# Mutating an antibody Fv against a bacterial RsbRD domain protein

The target was the bacterial RsbT co-antagonist protein RsbRD N-terminal domain-containing protein.

Target sequence (residues unprefixed): MNQKKFKKLFEEHRDKILEAWNKISDNDMRFIDGDIEKFLEKTSKLYQIPREIILRELDAVQKNIDEGIETDFASRLDPTE

Starting Fv (heavy chain H:, light chain L:, each numbered sequentially): VH: QVQLVQSGAEVKKPGSSVKVSCKASGGSFSYSRISWVRQAPGQGLEWMGWIIPGYGLTNYAQKFQGRVIITADESSNTAYMELNSLKSEDTAVYYCAKWKRKLVYDDGERTFEYKRIWGQGTMVTVSS VL: DIVLTQTPLSLPVSLGDQASISCRSSQSLLDDNGNTYLHWYLQKPGQSPKLLIYKVSNRASGVPDRFSGSGSGTDFTLKISRVEAEDLGVYFCSQTANVAPETFGAGTKLELK

Predicted structure:
Amino acid sequence: MNQKKFKKLFEEHRDKILEAWNKISDNDMRFIDGDIEKFLEKTSKLYQIPREIILRELDAVQKNIDEGIETDFASRLDPTE
Amino acid sequence: QVQLVQSGAEVKKPGSSVKVSCKASGGSFSYSRISWVRQAPGQGLEWMGWIIPGYGLTNYAQKFQGRVIITADESSNTAYMELNSLKSEDTAVYYCAKWKRKLVYDDGERTFEYKRIWGQGTMVTVSS
Amino acid sequence: DIVLTQTPLSLPVSLGDQASISCRSSQSLLDDNGNTYLHWYLQKPGQSPKLLIYKVSNRASGVPDRFSGSGSGTDFTLKISRVEAEDLGVYFCSQTANVAPETFGAGTKLELK
């Protein structure tokens, strides 16, 4: 996942991002504004997990979209998510 | 539609091991937390541990530490629970379970709906 | 580990009765973000558990509105406003307040008088 691919994901599949990382607020999304580095920093801090792991989770979200698989993914650090 | 399908019932002797499988279909496997929970006859539910398959990250209940091994195979979307050194008190139905979240808009406000998906259970009987 | 204590352990009812089940936690189930991770399940004979209520008071999809959950801190209640035959079985509370362990109440058997 790179900046170009993330910006497209952010603009076209906002709902998939919010579903996957439900602690991200609408204000956070405005701050991120399609910038992958802002996304990685914000989510890593919110979930207290390494950026590398968030990046791999982004790749999985994109793969599910590409394959037409329904997203049922939850953050591994929140037992009810 | 997400489903968890488990392997069939097993009869085991004391001192042996059992390995129960849990195949996920209809959803993401690698980034889900797959939990294992057992229920002895006439008793309540007891959490054994969980795995996040994509990272092989596990967590075991203290009671089962050293006897339980939870693994996953991402290529087959299957999680496994192995319980070693079986005793008669390990006779139980063994379940796998996972959470599922769905984003829902309610009057323009973002909300989330949750389900807990359970396997059908696997009866393991330990008797001499 | 967080201990969940359910009362009563057996609840005999007639169809149409109101039923009330208590779950008490040995410590607070509130997280740093204000979420309370107390859930309720129904297990019918020979079946897997089924989620009824998540996070104290939220009904899972397809759960009738005669089921309601309430409580805060360490004291929680599940109510059934009018018991139907399909509601019979064992109810238990569960908590996921920490990454691990998940713990369960001992269960309350809802059964006909």
């Amino acid at each position: 996942m790179n900046q170009k691919k993330f910006k497209k994901l952010f603009e076209e599949h906002r709902d998939k991002i919010l579903e996957a990382w439900n602690k991200i607020s609408d204000n956070d999304m405005r701050f991120i504004d399609g910038d992958i580095e802002k996304f990685l920093e914000k989510t890593s801090k919110l979930y207290q997990i390494p950026r590398e792991i968030i990046l791999r989770e982004l790749d999985a979200v994109q793969k599910n979209i590409d394959e037409g698989i329904e997203t049922d993914f939850a953050s591994r650090l929140d037992p009810t998510e | 539609q997400v489903q968890l399908v488990q392997s069939g019932a097993e009869v085991k002797k004391p001192g042996s091991s059992v390995k129960v499988s849990c195949k996920a279909s209809g959803g993401s496997f690698s980034y889900s937390r797959i939990s294992w929970v057992r229920q002895a006859p006439g008793q309540g539910l007891e959490w054994m541990g969980w795995i996040i398959p994509g990272y092989g990250l596990t967590n075991y209940a203290q009671k089962f530490q050293g006897r339980v091994i939870i693994t996953a195979d991402e290529s087959s979307n299957t999680a496994y629970m192995e319980l070693n050194s079986l005793k008669s008190e390990d006779t139980a139905v063994y379940y796998c379970a996972k959470w599922k979240r769905k984003l829902v808009y309610d009057d323009g406000e973002r909300t989330f709906e949750y389900k807990r998906i359970w396997g059908q259970g696997t009866m393991v009987t330990v008797s001499s | 580990d967080i201990v969940l204590t359910q009362t009563p352990l057996s609840l005999p009812v007639s169809l149409g009765d109101q039923a009330s089940i208590s779950c008490r936690s040995s410590q607070s189930l509130l997280d740093d973000n204000g979420n309370t991770y107390l859930h309720w399940y129904l297990q019918k004979p020979g079946q897997s558990p089924k989620l009824l209520i998540y996070k104290v008071s939220n009904r899972a999809s397809g759960v009738p509105d005669r089921f309601s959950g309430s409580g805060s801190g360490t004291d929680f209640t599940l109510k059934i406003s009018r018991v139907e035959a399909e509601d019979l079985g064992v109810y238990f509370c569960s908590q996921t307040a920490n990454v691990a362990p998940e713990t369960f109440g001992a269960g309350t058997k809802l059964e006909l008088k």

All structures and outcomes were computed, not measured experimentally.

## Mutant 1

H:p.Arg33Ser/H:p.Lys100Ser/H:p.Arg101Lys/H:p.Lys102Glu was classified as affinity-reducing in the prediction. In the parent sequence, H:Arg33 hydrogen-bonded to the Arg76 backbone, H:Lys100 formed a salt bridge with Glu70, and H:Arg101 paired with Glu81 while bonding to the Glu19 and Ala20 backbone. The mutant could not be placed reliably, perhaps because this acidic surface favored the lost positive charge.

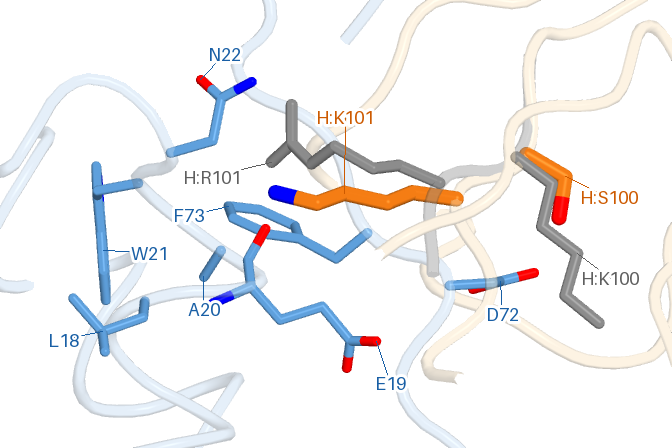
H:p.Arg101Lys/H:p.Lys100Ser overlaid on the parent pose near Glu19, Ala20 and Asp72, with old side chains gray, new ones orange and target residues blue. Here and below, any dashes link polar atoms that lie close in one sampled model; only those that persist from model to model count as bonds in the text.

## Mutant 2

For the Fv in complex with the target, H:p.Tyr31Phe/H:p.Glu109Gly was a predicted affinity-reducing change. H:Tyr31 had rested against Glu57, Ala60 and Phe73, whereas H:Glu109 had no persistent contact. No dependable pose emerged, which the contacts did not explain, since phenylalanine kept the ring. Glycine may have loosened CDR-H3.

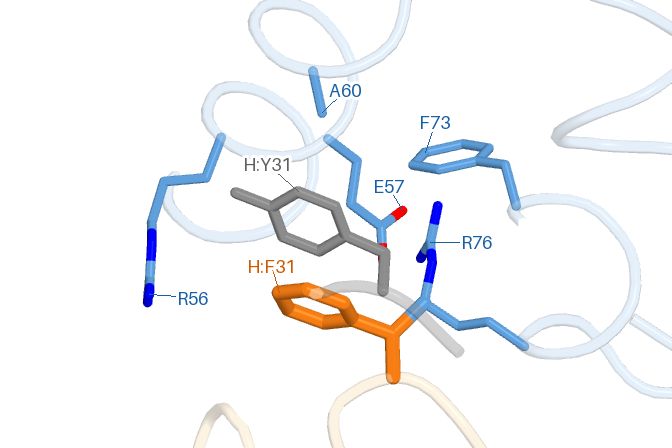
H:p.Tyr31Phe beside Glu57, Ala60 and Phe73.

## Mutant 3

The model suggested that H:p.Ser28Tyr/H:p.Tyr31Asp/H:p.Tyr114Leu/L:p.Val99Ser left affinity lower than before. H:Ser28 and L:Val99 had only grazed the target, but H:Tyr114 had hydrogen-bonded to Asn22 and lain against Thr80 and Glu81. The binding mode became uncertain. Losing both tyrosine rings, or introducing a carboxylate near Glu57, could have been responsible.

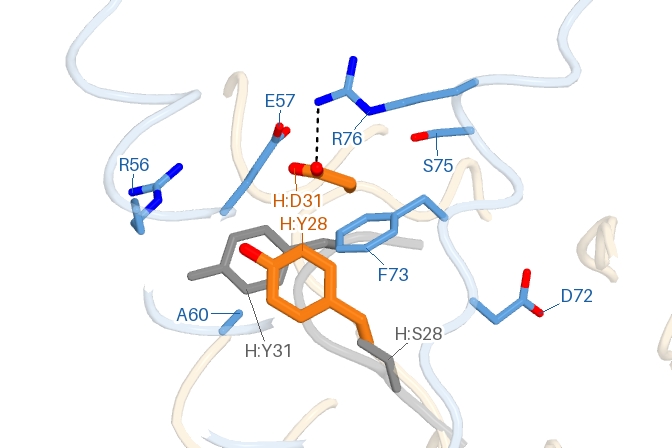
H:p.Tyr31Asp/H:p.Ser28Tyr near Glu57, Asp72 and Phe73.

## Mutant 4

The H:p.Ser28Gly/H:p.Phe112Leu substitutions reduced predicted affinity. H:Phe112 had covered Glu19 and Asn22, while H:Ser28 was peripheral. With no convincing complex to inspect, I could only infer that leucine replaced the flat ring poorly, or that glycine made CDR-H1 too mobile.

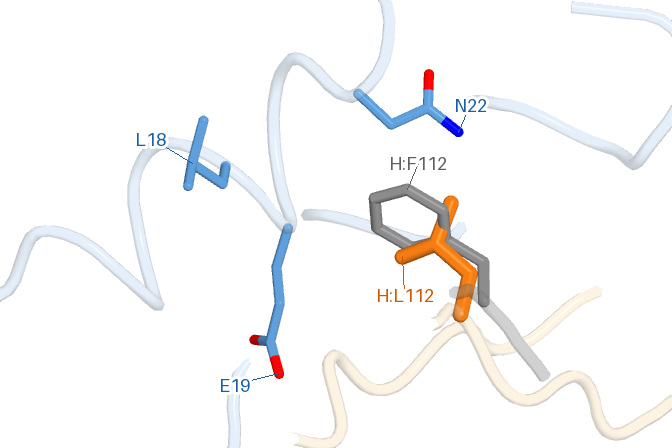
H:p.Phe112Leu beside Leu18, Glu19 and Asn22.

## Mutant 5

For H:p.Lys100Tyr/H:p.Arg101Ser, the computed classification was affinity-reducing. The mutations removed the charges that had paired with Glu70 and Glu81, and the Fv found no well-defined position. Serine was probably also too short to reach the backbone of Glu19 and Ala20.

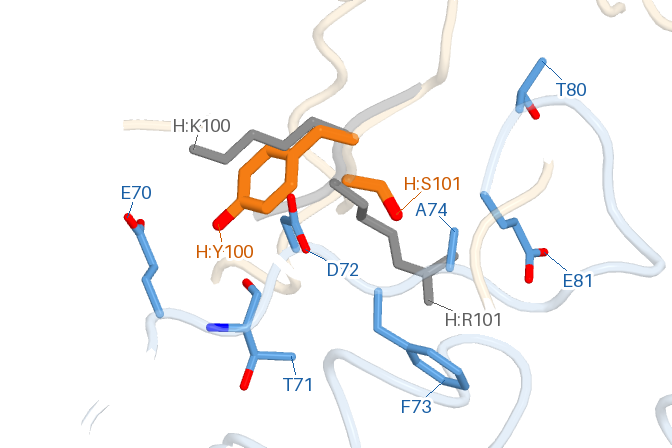
H:p.Arg101Ser/H:p.Lys100Tyr superposed on the parent pose near Glu70, Asp72 and Glu81.

## Mutant 6

In the modelled complex, H:p.Arg33Thr/H:p.Tyr55Ile/H:p.Lys100Phe/H:p.Leu103Val was an affinity-reducing change. H:Tyr55 had leaned on Ile53, Arg56 and Arg76, and H:Leu103 on the helical residues Asp15 and Glu19. Both became smaller just as the basic side chains at H:33 and H:100 disappeared. Lost packing or lost charge might have accounted for the unresolved pose.

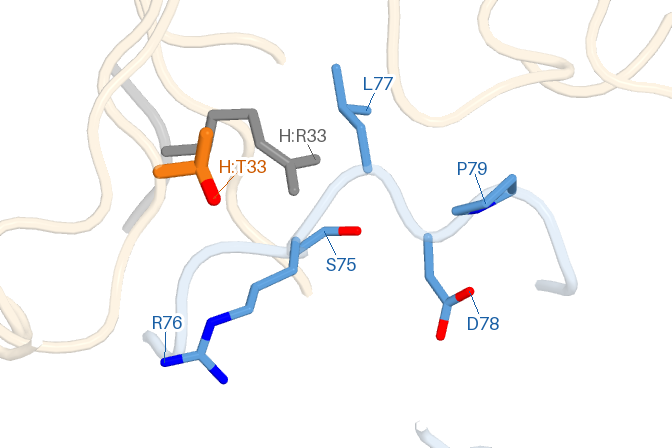
H:p.Arg33Thr near Arg76, Asp78 and Pro79.

## Mutant 7

According to the model, H:p.Arg33His/H:p.Tyr55Ile left affinity below that of the parent sequence. No trustworthy arrangement was obtained. Histidine, shorter than arginine and mostly neutral, may have missed the Arg76 backbone, although its effect was inseparable from that of losing the ring at H:55.

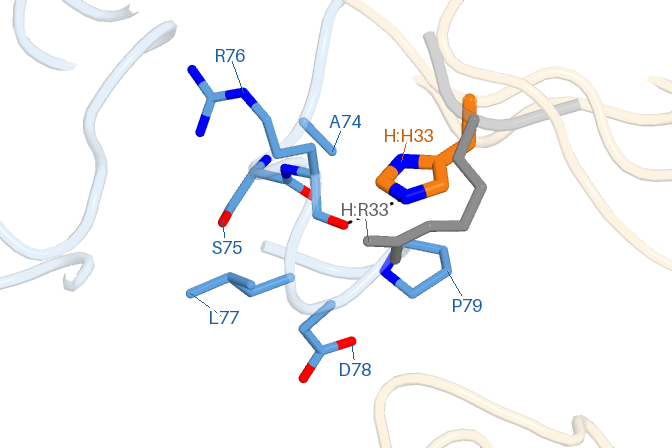
H:p.Arg33His alongside the target loop from Ala74 to Pro79.

## Mutant 8

The H:p.Tyr55Phe/H:p.Arg101Lys substitutions were predicted to reduce affinity. Both were conservative, yet the placement became doubtful. Phenylalanine dropped a hydroxyl near Arg56 and Arg76. Lysine kept the charge but lacked the branched guanidinium, which may have been needed to engage Glu19, Ala20 and Glu81 together.

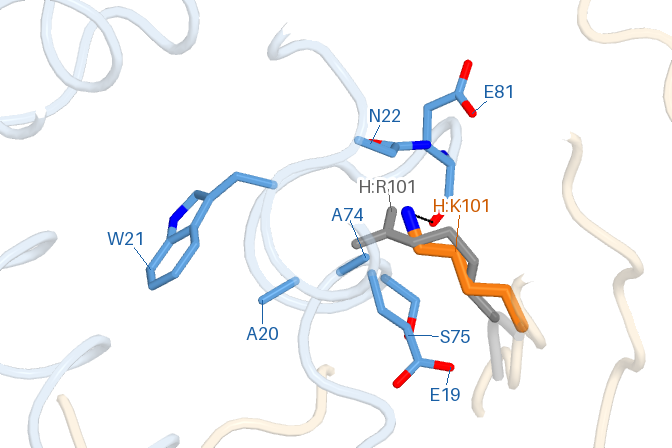
H:p.Arg101Lys among Glu19, Ala20, Asn22 and Glu81.

## Mutant 9

The prediction classed H:p.Tyr31Leu/H:p.Arg101Leu/H:p.Leu103Met/H:p.Phe112Ser as affinity-reducing. The mutated CDR-H3 residues had all converged on Glu19, while H:Tyr31 occupied the patch around Phe73. No credible pose remained, plausibly because aromatic packing and the arginine's hydrogen bonds were removed together.

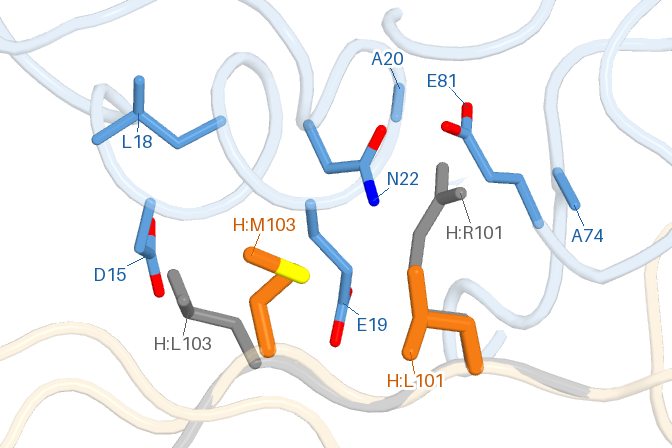
H:p.Arg101Leu/H:p.Leu103Met overlaid on the parent pose near Asp15, Glu19 and Glu81.

## Mutant 10

For the Fv with its target, H:p.Tyr31Asn/H:p.Leu103Ile was computed to be an affinity-reducing change. The geometry of the complex was unsettled. Asparagine presumably offered Ala60 and Phe73 less nonpolar surface, and β-branched isoleucine may have fitted less well against Asp15 and Glu19.

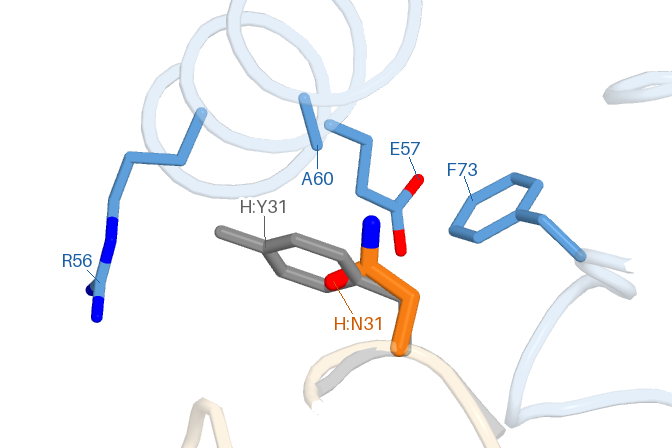
H:p.Tyr31Asn superposed on the parent pose beside Glu57, Ala60 and Phe73.

## Mutant 11

The model suggested that H:p.Tyr31Phe/H:p.Tyr55Asp left affinity far higher than before, and this mutant became the parent sequence. H:Phe31 kept the tyrosine's partners, added Ile53 and Arg56, and made a main-chain hydrogen bond with the Ala74 backbone. H:Asp55 exchanged aromatic packing for a salt bridge with Arg76. Elsewhere, H:Ser28 settled against Phe73, and H:Tyr105 gained packing and a hydrogen bond with Asp15.

Because H:Phe31 had also appeared in the unfavorable second mutant, I suspected that the carboxylate facing a basic patch mattered, but neither mutation was tested alone.

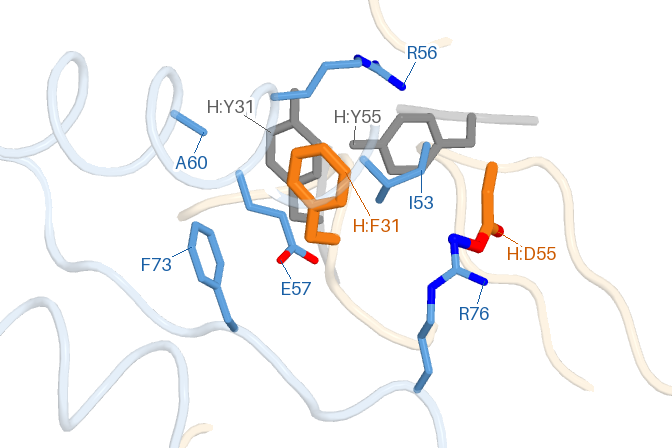
H:p.Tyr31Phe/H:p.Tyr55Asp with Ile53, Arg56, Phe73 and Arg76.

## Mutant 12

The H:p.Gly27Asn/H:p.Arg110Asn/L:p.Lys55Ser/L:p.Thr96Asn substitutions reduced predicted affinity relative to the new parent sequence. H:Arg110 had lain against Leu18, bonded to the Ile24 backbone and paired with Asp26, whereas asparagine merely brushed them. L:Ser55 and L:His39 no longer held Thr80, and H:Tyr105 lost Asp15. A new hydrogen bond from H:Asn27 to the Asp72 backbone and packing of L:Asn96 against Thr80 apparently did not compensate.

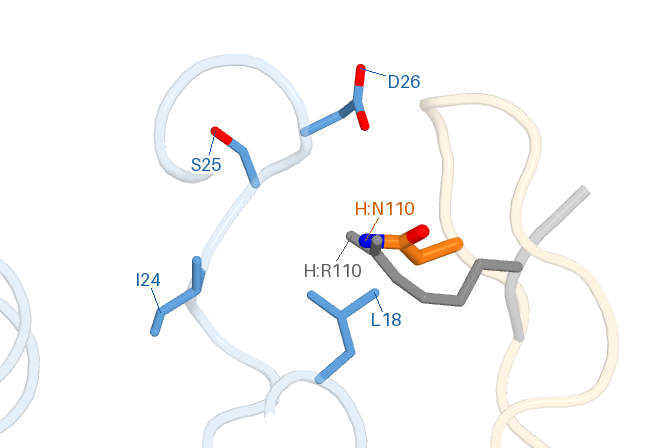
H:p.Arg110Asn near Leu18, Ile24 and Asp26.

## Mutant 13

H:p.Phe112Asp/H:p.Tyr114Lys/L:p.Tyr37Leu/L:p.Val99Ile was classified computationally as strongly affinity-reducing. In the parent sequence, H:Phe112 contacted Leu18 and Asn22, both tyrosines engaged Thr80 and Glu81, and L:Val99 had no lasting partner. The mutant lacked a reliable pose, possibly because aromatic support was stripped from both patches at once.

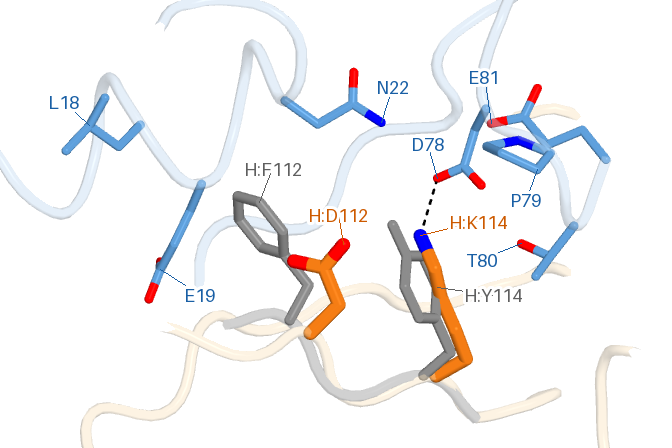
H:p.Tyr114Lys/H:p.Phe112Asp near Leu18, Asn22, Thr80 and Glu81.

## Mutant 14

For the complex, H:p.Phe31His/H:p.Tyr114His was predicted to be a strongly affinity-reducing change. No clear binding mode survived. The smaller, more polar imidazole may have been a poor substitute against Ile53, Ala60 and Phe73, or too short at H:114 to reach the Glu81 backbone.

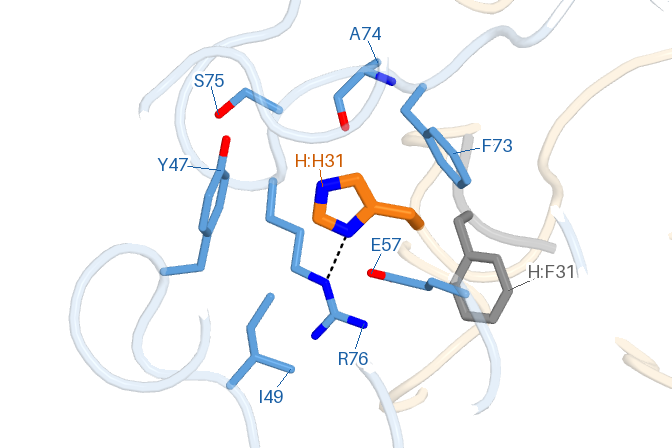
H:p.Phe31His with Glu57, Phe73 and Ala74.

## Mutant 15

The model indicated that H:p.Gly26Ile/H:p.Gly54Asp/H:p.Lys102His/H:p.Leu103Lys left affinity far lower than before. H:Gly26 and H:Lys102 had been marginal, but the H:Gly54 backbone had bonded to Arg56. H:Leu103 had lain along Asp15, Leu18 and Glu19, its backbone bonding to the last. The mutant could not be positioned with confidence, so the seemingly complementary new charges may have cost loop shape or nonpolar packing.

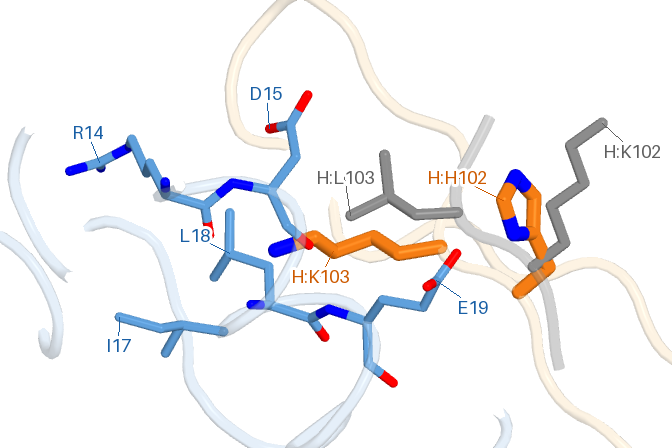
H:p.Leu103Lys/H:p.Lys102His overlaid on the parent pose beside Asp15, Leu18 and Glu19.

## Mutant 16

The H:p.Phe112Tyr/L:p.Asn33Asp/L:p.Tyr37Asn/L:p.Ala97Thr substitutions enhanced predicted affinity and were carried into the parent sequence. H:Tyr112 preserved the packing against Leu18 and Asn22 and added a hydrogen bond to the Leu18 backbone. L:Asn37 stayed on Thr80 but lost the bond to Glu81, which gained a salt bridge with H:Arg33. L:Asp33 only skimmed Lys23, L:Thr97 made no regular contact, and L:His39 left Thr80. The added hydroxyl and new ion pair were plausible contributors, though neither was isolated.

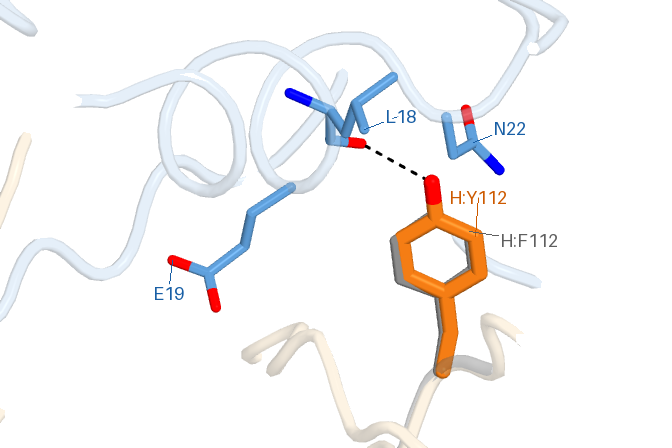
H:p.Phe112Tyr beside Leu18, Glu19 and Asn22.

## Mutant 17

For H:p.Phe31Ile/H:p.Arg33Gln/H:p.Arg110Phe/H:p.Tyr112Glu, the predicted classification was strongly affinity-reducing. H:Arg33 had paired with Asp78 and Glu81, and H:Arg110 with Asp26. Removing those charges and the rings at H:31 and H:112, while adding a carboxylate near an acidic helix, probably explained the absence of a secure pose.

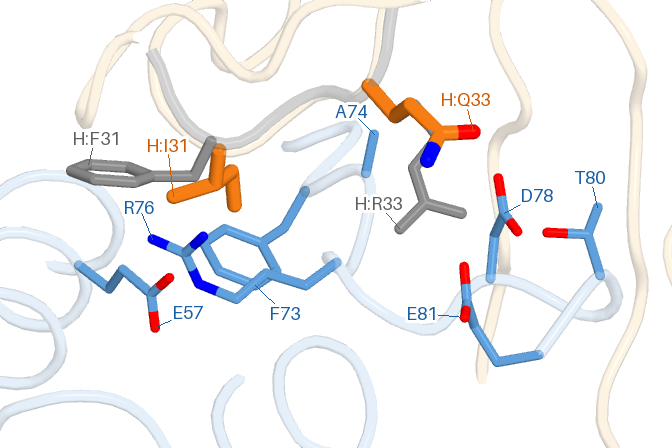
H:p.Phe31Ile/H:p.Arg33Gln superposed on the parent pose near Phe73, Arg76, Asp78 and Glu81.

## What the predictions favored

The best design was mutant 16, which retained the mutations of mutant 11. Its predicted affinity was far above that of the starting Fv, although its interface was modelled with only moderate confidence.

Final sequence: VH: QVQLVQSGAEVKKPGSSVKVSCKASGGSFSFSRISWVRQAPGQGLEWMGWIIPGDGLTNYAQKFQGRVIITADESSNTAYMELNSLKSEDTAVYYCAKWKRKLVYDDGERTYEYKRIWGQGTMVTVSS VL: DIVLTQTPLSLPVSLGDQASISCRSSQSLLDDDGNTNLHWYLQKPGQSPKLLIYKVSNRASGVPDRFSGSGSGTDFTLKISRVEAEDLGVYFCSQTTNVAPETFGAGTKLELK

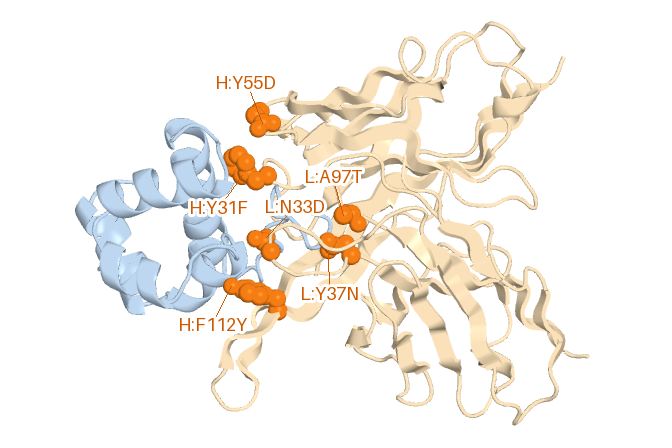
The whole final complex, with the target pale blue, the binder pale orange and side chains that differed from the start as orange spheres.

The heavy chain carried most of the interface, while L:Asn37, L:Lys55 and L:Thr96 supported Pro79 and Thr80. Since mutations always came in groups, preferences at single positions remained inferences.

The predictions favored basic residues facing the target's carboxylates and backbone: H:Arg33 at Asp78 and Glu81, H:Lys98 and H:Lys100 at Asp72, H:Arg101 at Glu19 and Ala20, and H:Arg110 at Ile24 and Asp26. The basic patch suited the opposite charge, with H:Asp55 at Arg76 and the framework residue H:Glu74 at Arg56. For packing, they favored phenylalanine at H:31 when accompanied by H:Asp55, leucine at H:103, and tyrosines at H:112 and H:114, alongside the unmutated H:Trp99 and H:Tyr105.

They argued against replacing the interface arginines, even with lysine at H:101, and against exchanging the rings at H:31, H:112 or H:114 for aliphatic, charged or smaller polar side chains.